Engineer: The target is an FHA domain-containing protein from Pseudomonadota, possibly a single domain of it.

Target sequence: MALTDVQKADVDAPYIDGELIPVPAAAGELIPAGTIVCINADGLAVGGQVAPDLVYAGRAEERADNTGGGNGDIPVLVRRHKAFRWANDGTVTQAALGKRIFILDNRTLTNAAGIDDTTHSPSGVVVMLASDGVWTE

Starting minibinder: SLFERFRREMERLLNDAVREERRRDDDDSRRRVYFLRQTAELLINMGQNAARRYAGDPARFERNSRHFVRVFERIIDD

Folding the sequences together gives this model.
Amino acid sequence: MALTDVQKADVDAPYIDGELIPVPAAAGELIPAGTIVCINADGLAVGGQVAPDLVYAGRAEERADNTGGGNGDIPVLVRRHKAFRWANDGTVTQAALGKRIFILDNRTLTNAAGIDDTTHSPSGVVVMLASDGVWTE
Amino acid sequence: SLFERFRREMERLLNDAVREERRRDDDDSRRRVYFLRQTAELLINMGQNAARRYAGDPARFERNSRHFVRVFERIIDD
């Protein structure tokens, strides 16, 4: 398979070191500071919750109150590229290291038997289990 | 208008941040300038939509616009 002339050229796929991005909030959402932020199918920020098909985005850097508002009326400031500690519902063990587990609420993760991606949304990747929680990135 | 005041404040923040970033004058600063411009454009577009939605509720728009400004300030400081 041969490359075209354009495809043979080097390109600068730019990058940044910053960790914060704004994600438009879904209608009616209240996202407290320090909580799990997910992105729904429409590309809007929602809080971590029991639902399938959400994409883990990061941690809310500050409170975003879209109560009574429509889609995208305010941004959620999401911090990424860090390991964050979430509460363990008691089911997450060392065996979860290196894996994505599941979001139980806006601050709690679970790896309980019978839970999968048909009912819950995947977390970040587990990087450390501690006595006080589960660290993911 | 309230939207125009918001937009000018966002542009002022962007211009100040761009000036500060260009002090370093390297590839990282140029990439960051590009990112900040795109971020400002996104936030201004969201604010324009909010201004239309809340044309009859200037207090709500003013609260929302302060939130946009604070978010951009935090991204600039990141």

Analyst: All structures and binding effects here are computed predictions, not measurements.

Engineer: With the starting design as the baseline, is R24E likely to make the binder stickier toward the target?

Analyst: No, binding is predicted to be unchanged. Binder position 24 lies in helix 1, where neither arginine nor glutamate keeps a lasting contact with the target, which probably explains why the charge reversal is tolerated. Binder T39 loses its packing against target P22 at no evident cost. The baseline stays.

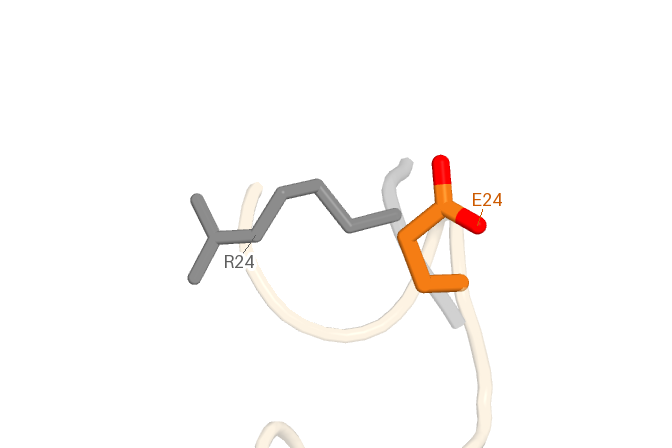
Binder mutation R24E, with the old side chain gray and the new one orange; target residues, blue in the close-ups, are too distant to appear here. The close-ups each come from a single predicted structure, whose polar contacts are dashed; some don't hold up in repeat predictions, and the text doesn't count them.

Engineer: Would you expect M46T/R60Q/F68Y/R74H to help this binder engage the target?

Analyst: No, it is expected to hinder engagement, so it is dropped. In the baseline, binder M46 and F68 both rest against target I74 and P75. Binder R60 hydrogen-bonds to the backbone of target T67, and binder R74 forms salt bridges with target E61 and E62. The mutant may weaken both nonpolar packing and charge pairing, but it cannot be placed reliably on the target, and no single mutation can be blamed.

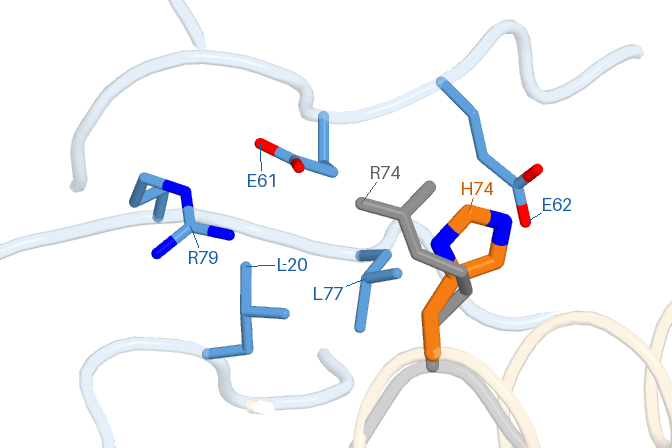
Binder mutation R74H with target L20, E61, E62, L77 and R79.

Engineer: Verdict on M46K/F68I/V71W/D78R?

Analyst: Strongly detrimental in the prediction, and the baseline stands. Binder M46, F68 and V71 normally gather around target P75, while binder D78 pairs with target R79. Lysine brings charge to a nonpolar patch, tryptophan may crowd it, and arginine at 78 could turn attraction into repulsion. These remain guesses, because the mutations come together and the mutant's bound position is uncertain.

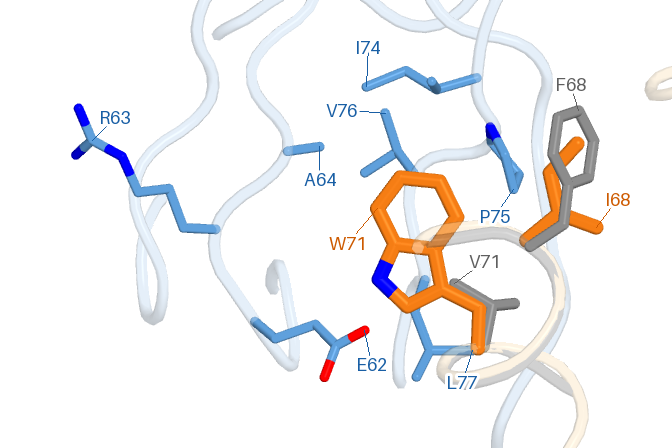
Binder mutations V71W and F68I laid onto the baseline's pose, with target residues including A64, I74, P75 and L77.

Engineer: Does D78I represent an improvement in binding?

Analyst: No, a predicted regression. D78, the binder's last residue, lies against target G18 and L20, hydrogen-bonds to the backbone of target E19 and L20, and forms the salt bridge with target R79. Isoleucine keeps only the L20 contact, and binder T39 and L43 also come away from target P22. Nonpolar packing apparently cannot replace this polar anchor, so aspartate stays.

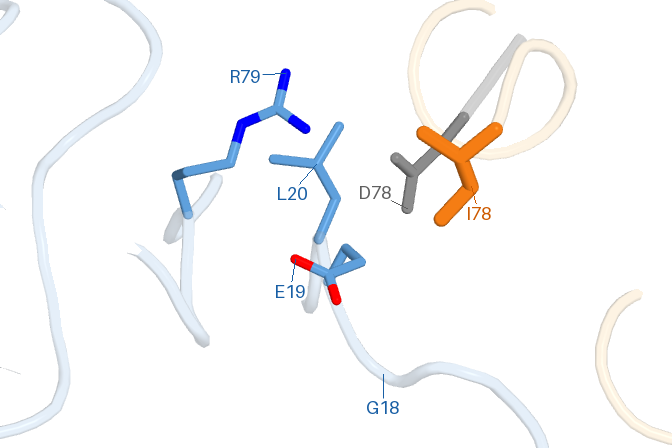
Binder mutation D78I with target G18, E19, L20 and R79.

Engineer: What is the expected binding outcome of V33I?

Analyst: Binding is expected to stay about the same. Binder position 33 is in helix 2, but neither valine nor the slightly larger isoleucine touches the target consistently. The extra carbon seems to have nothing to reach, and the mutation is not kept.

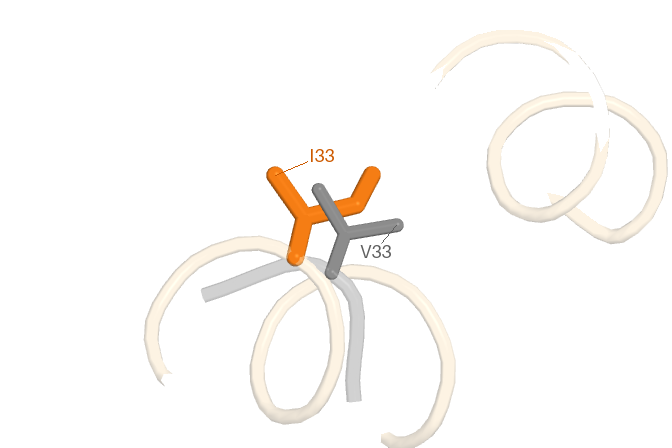
Binder mutation V33I, with no target residue near enough to draw.

Engineer: Is R70V likely to make the binder stickier?

Analyst: No, it is predicted to be less sticky. Binder R70, in helix 3, lies along target E62 and forms a salt bridge with it. Valine is short and uncharged, and only grazes that glutamate. Binder R60 gains a hydrogen bond to the backbone of target G68, but the salt bridge from binder R31 to target D12 disappears. Lost charge pairing is a plausible cause, and R70 remains.

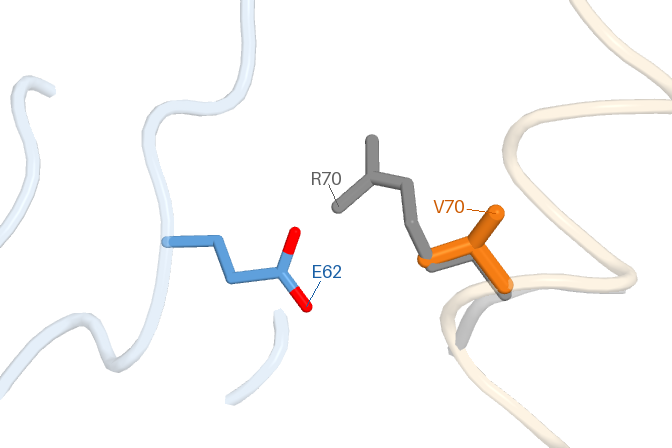
Binder mutation R70V with target E62.

Engineer: Would you expect A50Y to help engagement?

Analyst: No, modelled engagement seems unaffected. Binder A50, in helix 2, only just reaches target D73, whereas tyrosine settles against it. Meanwhile binder M46 loses target G72, binder R31 loses its salt bridge to target D12, and binder R60 shifts its hydrogen bond from the backbone of target T67 to G68. Gains and losses may cancel, and the baseline is unchanged.

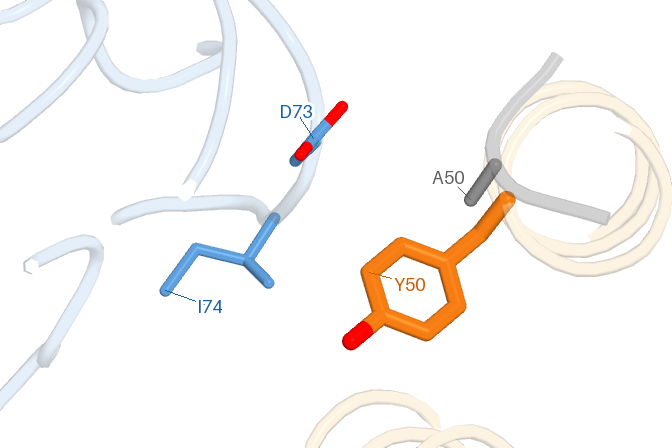
Binder mutation A50Y with target D73 and I74.

Engineer: Verdict on L42S?

Analyst: Predicted to be detrimental, so leucine stays. Binder L42, in helix 2, merely brushes target P22, and serine makes no lasting contact. Packing also disappears between binder M46 and target G72, and between binder F68 and target D73. Leucine may support these interface side chains, or steady the helix better than serine does.

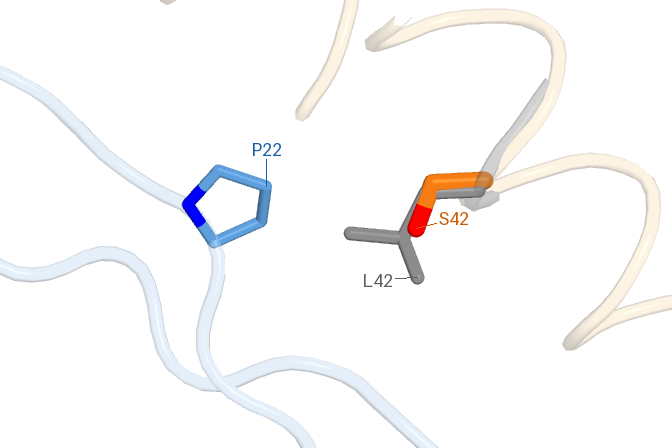
Binder mutation L42S with target P22.

Engineer: Is R32V an improvement in binding?

Analyst: No, the computed result is a regression, and it is set aside. Binder R32, in helix 2, lightly touches target I16 and G18. Valine retains only the faint I16 contact, while binder Y34 gains packing against target P14. These small changes do not clearly explain the decline.

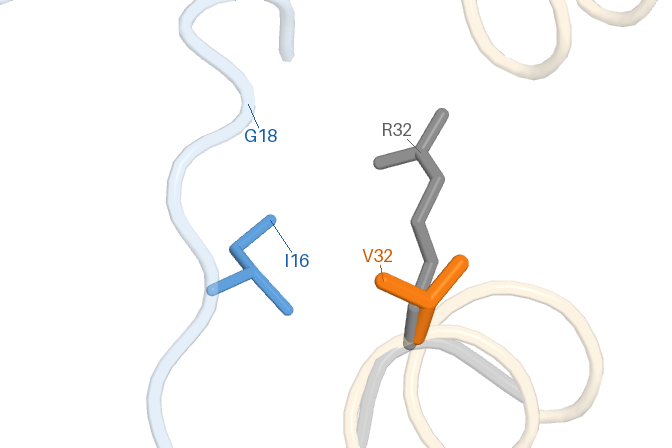
Binder mutation R32V with target I16 and G18.

Engineer: What binding outcome is expected for L42Q/R60K/R70M/D78H?

Analyst: Diminished binding is predicted, so the baseline holds. The mutant removes the binder charges that pair with target E62 and R79. It also replaces the leucine near target P22 and the arginine that reaches the backbone of target T67. Losing the salt bridges would fit the R70V and D78I results, but there is no trustworthy bound arrangement from which to read new contacts, and the effects cannot be separated.

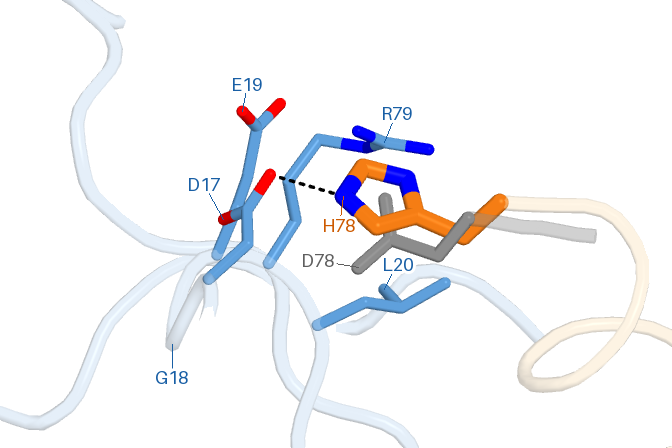
Binder mutation D78H with target D17, G18, E19, L20 and R79.

Engineer: Is A50N likely to make the binder stickier?

Analyst: Yes, it is predicted to be stickier, and it becomes the baseline. Where alanine hardly meets target D73, asparagine hydrogen-bonds to that residue's backbone. Nearby packing shifts too: binder L42 now rests on target P22 in place of binder T39 and L43, and binder M46 loses target G72. Loops often leave backbone groups free to pair with an amide. Since tyrosine reaches D73 without benefit, the hydrogen bond probably matters more than added bulk.

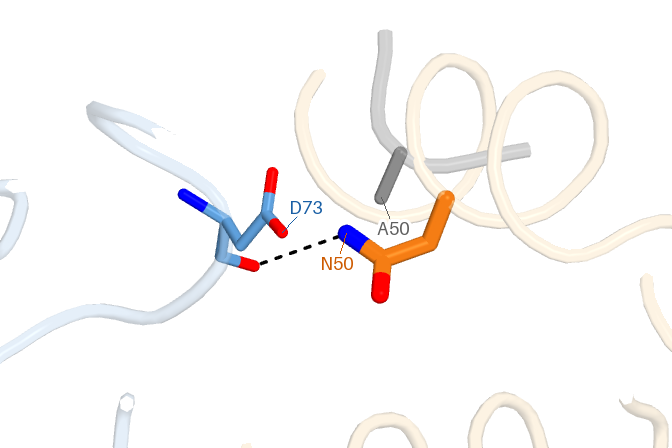
Binder mutation A50N with target D73.

Engineer: Would you expect E21L/D26S/R31E/Y34E to help the new baseline engage the target?

Analyst: Yes, it is expected to help, and all four mutations are carried forward. Binder positions 21, 26 and 34 have no persistent target contact before or after. In helix 2, binder R31 forms a salt bridge with target D12 and lies against target P14 and Y15, while glutamate keeps only P14. Binder R32, however, gains a hydrogen bond to the backbone of target D17. That may contribute, but the contacts do not fully explain the gain, and no one mutation can take the credit.

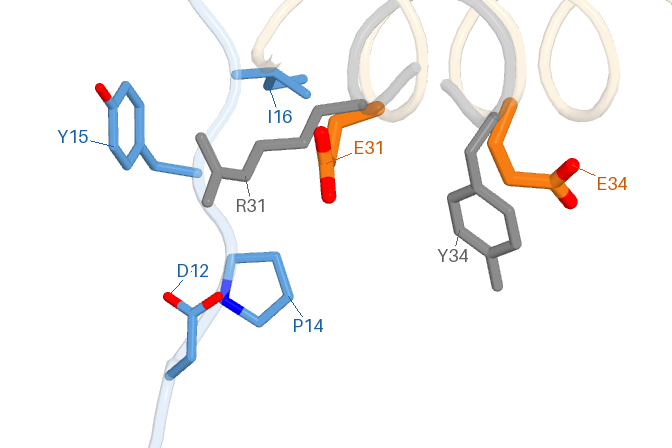
Binder mutations R31E and Y34E with target D12, P14, Y15 and I16.

Engineer: Verdict on F68I?

Analyst: Beneficial in the prediction, and it joins the baseline. Binder F68, in helix 3, sits against target I74 and P75. Isoleucine only skims target D73 and P75, and binder L42 loses its packing with target P22. The contacts do not account for the benefit, though a smaller nonpolar side chain might let the helices settle more comfortably. F68I also appears in M46K/F68I/V71W/D78R, so a poor combination need not condemn each of its members.

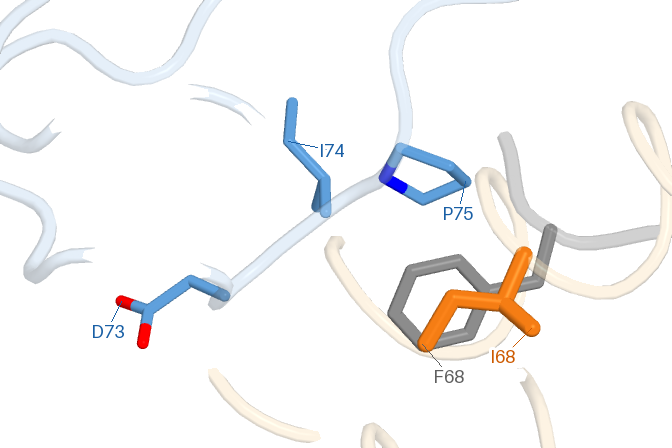
Binder mutation F68I with target D73, I74 and P75.

Engineer: Does R53K represent an improvement in binding?

Analyst: No, predicted binding is neither better nor worse, so arginine stays. Binder R53, in helix 2, leans on target G70 and D73 and forms a salt bridge with D73. Lysine gives up the packing but preserves the bridge, suggesting that the positive charge is the useful feature here.

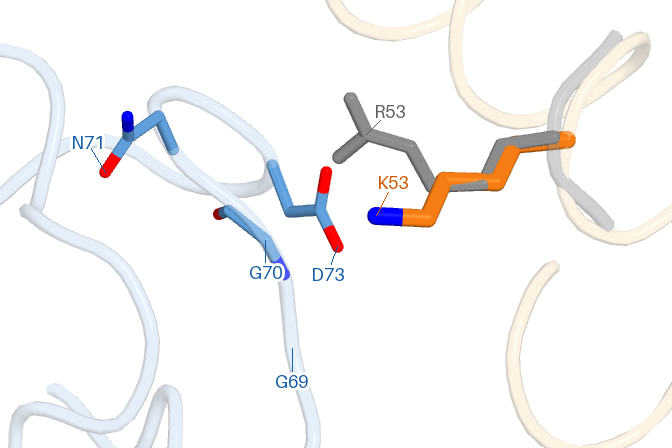
Binder mutation R53K with target G69, G70, N71 and D73.

Engineer: What is the expected binding outcome of R74A?

Analyst: Probably unchanged, according to the prediction, and the baseline keeps arginine. Binder R74, in helix 3, forms salt bridges with target E61 and E62 and touches target L77, but also sits near the positive target R79. Alanine makes only glancing contact with target L20 and L77. Relief of that repulsion may offset the lost attraction, so a salt bridge alone does not show that a residue is needed.

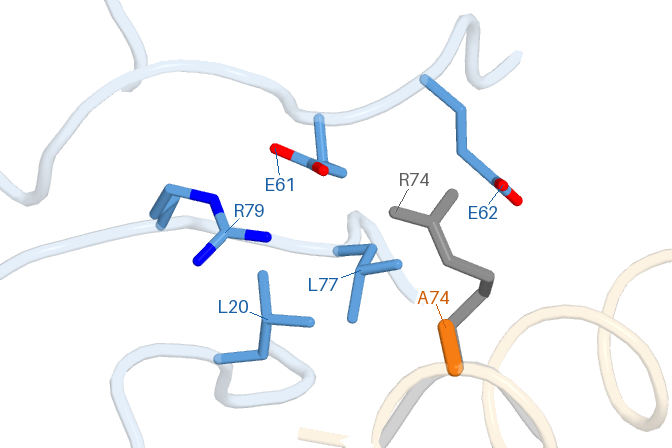
Binder mutation R74A with target L20, E61, E62, L77 and R79.

Engineer: Is N50S likely to make the binder stickier?

Analyst: No, it is modelled as less sticky, and asparagine stays. Serine loses the hydrogen bond to the backbone of target D73 and has no stable target contact, although binder M46 regains target G72. Serine is polar but probably too short. Alongside alanine and tyrosine, it suggests that this position needs both suitable reach and a well-placed hydrogen-bonding group.

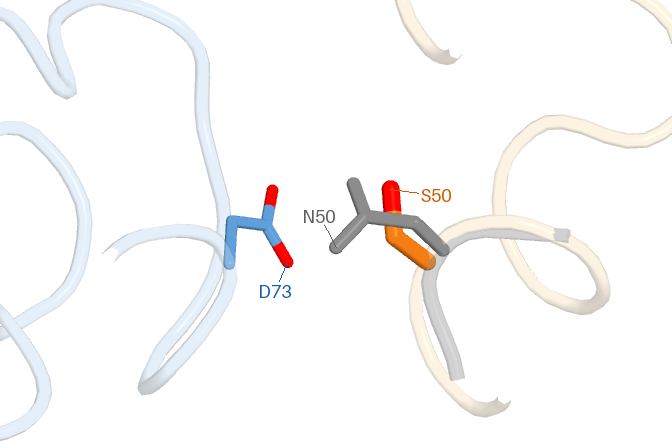
Binder mutation N50S with target D73.

Engineer: Which design comes out best overall?

Analyst: The one carrying E21L/D26S/R31E/Y34E/A50N/F68I. It is predicted to bind far better than the starting design, and its interface is modelled with confidence.

Final sequence: SLFERFRREMERLLNDAVRELRRRDSDDSRERVEFLRQTAELLINMGQNNARRYAGDPARFERNSRHIVRVFERIIDD

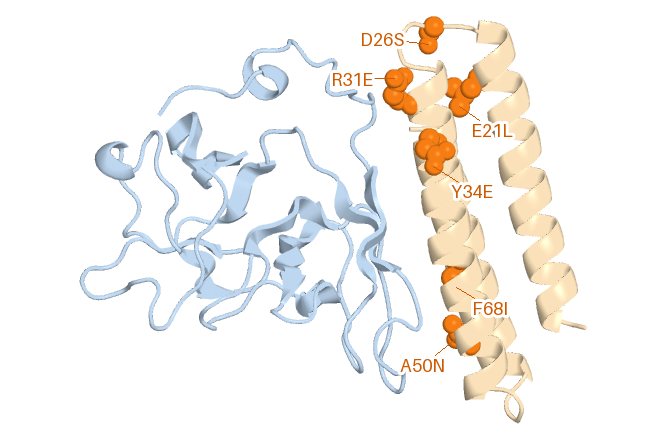
The whole final complex, with the target pale blue, the binder pale orange and the side chains that differ from the start as orange spheres.

Engineer: What does this target want from a binder?

Analyst: The predictions favor a nonpolar centre with polar anchors around it, supplied mainly by binder helices 2 and 3. Binder L43, M46, H67, V71 and I75 cover the patch formed by target P22, P24, I74, P75 and L77, and binder F35 meets target I16, though no mutant isolates their roles. Binder position 42 fares better with leucine than serine, and position 68 with isoleucine than phenylalanine.

Around that centre, they favor asparagine at binder 50 for the backbone of target D73, arginine or lysine at binder 53 for that aspartate's side chain, arginine at binder 70 for target E62, and aspartate at binder 78 for target R79 and the backbone of target E19 and L20. Binder R32 is also worth keeping, while binder positions 24, 33 and 74 tolerate the replacements tried. The predictions argue against nonpolar replacements at binder 32, 70 and 78, against shortening the side chain at 50, and, more tentatively, against changing several central contacts and charge pairs at once.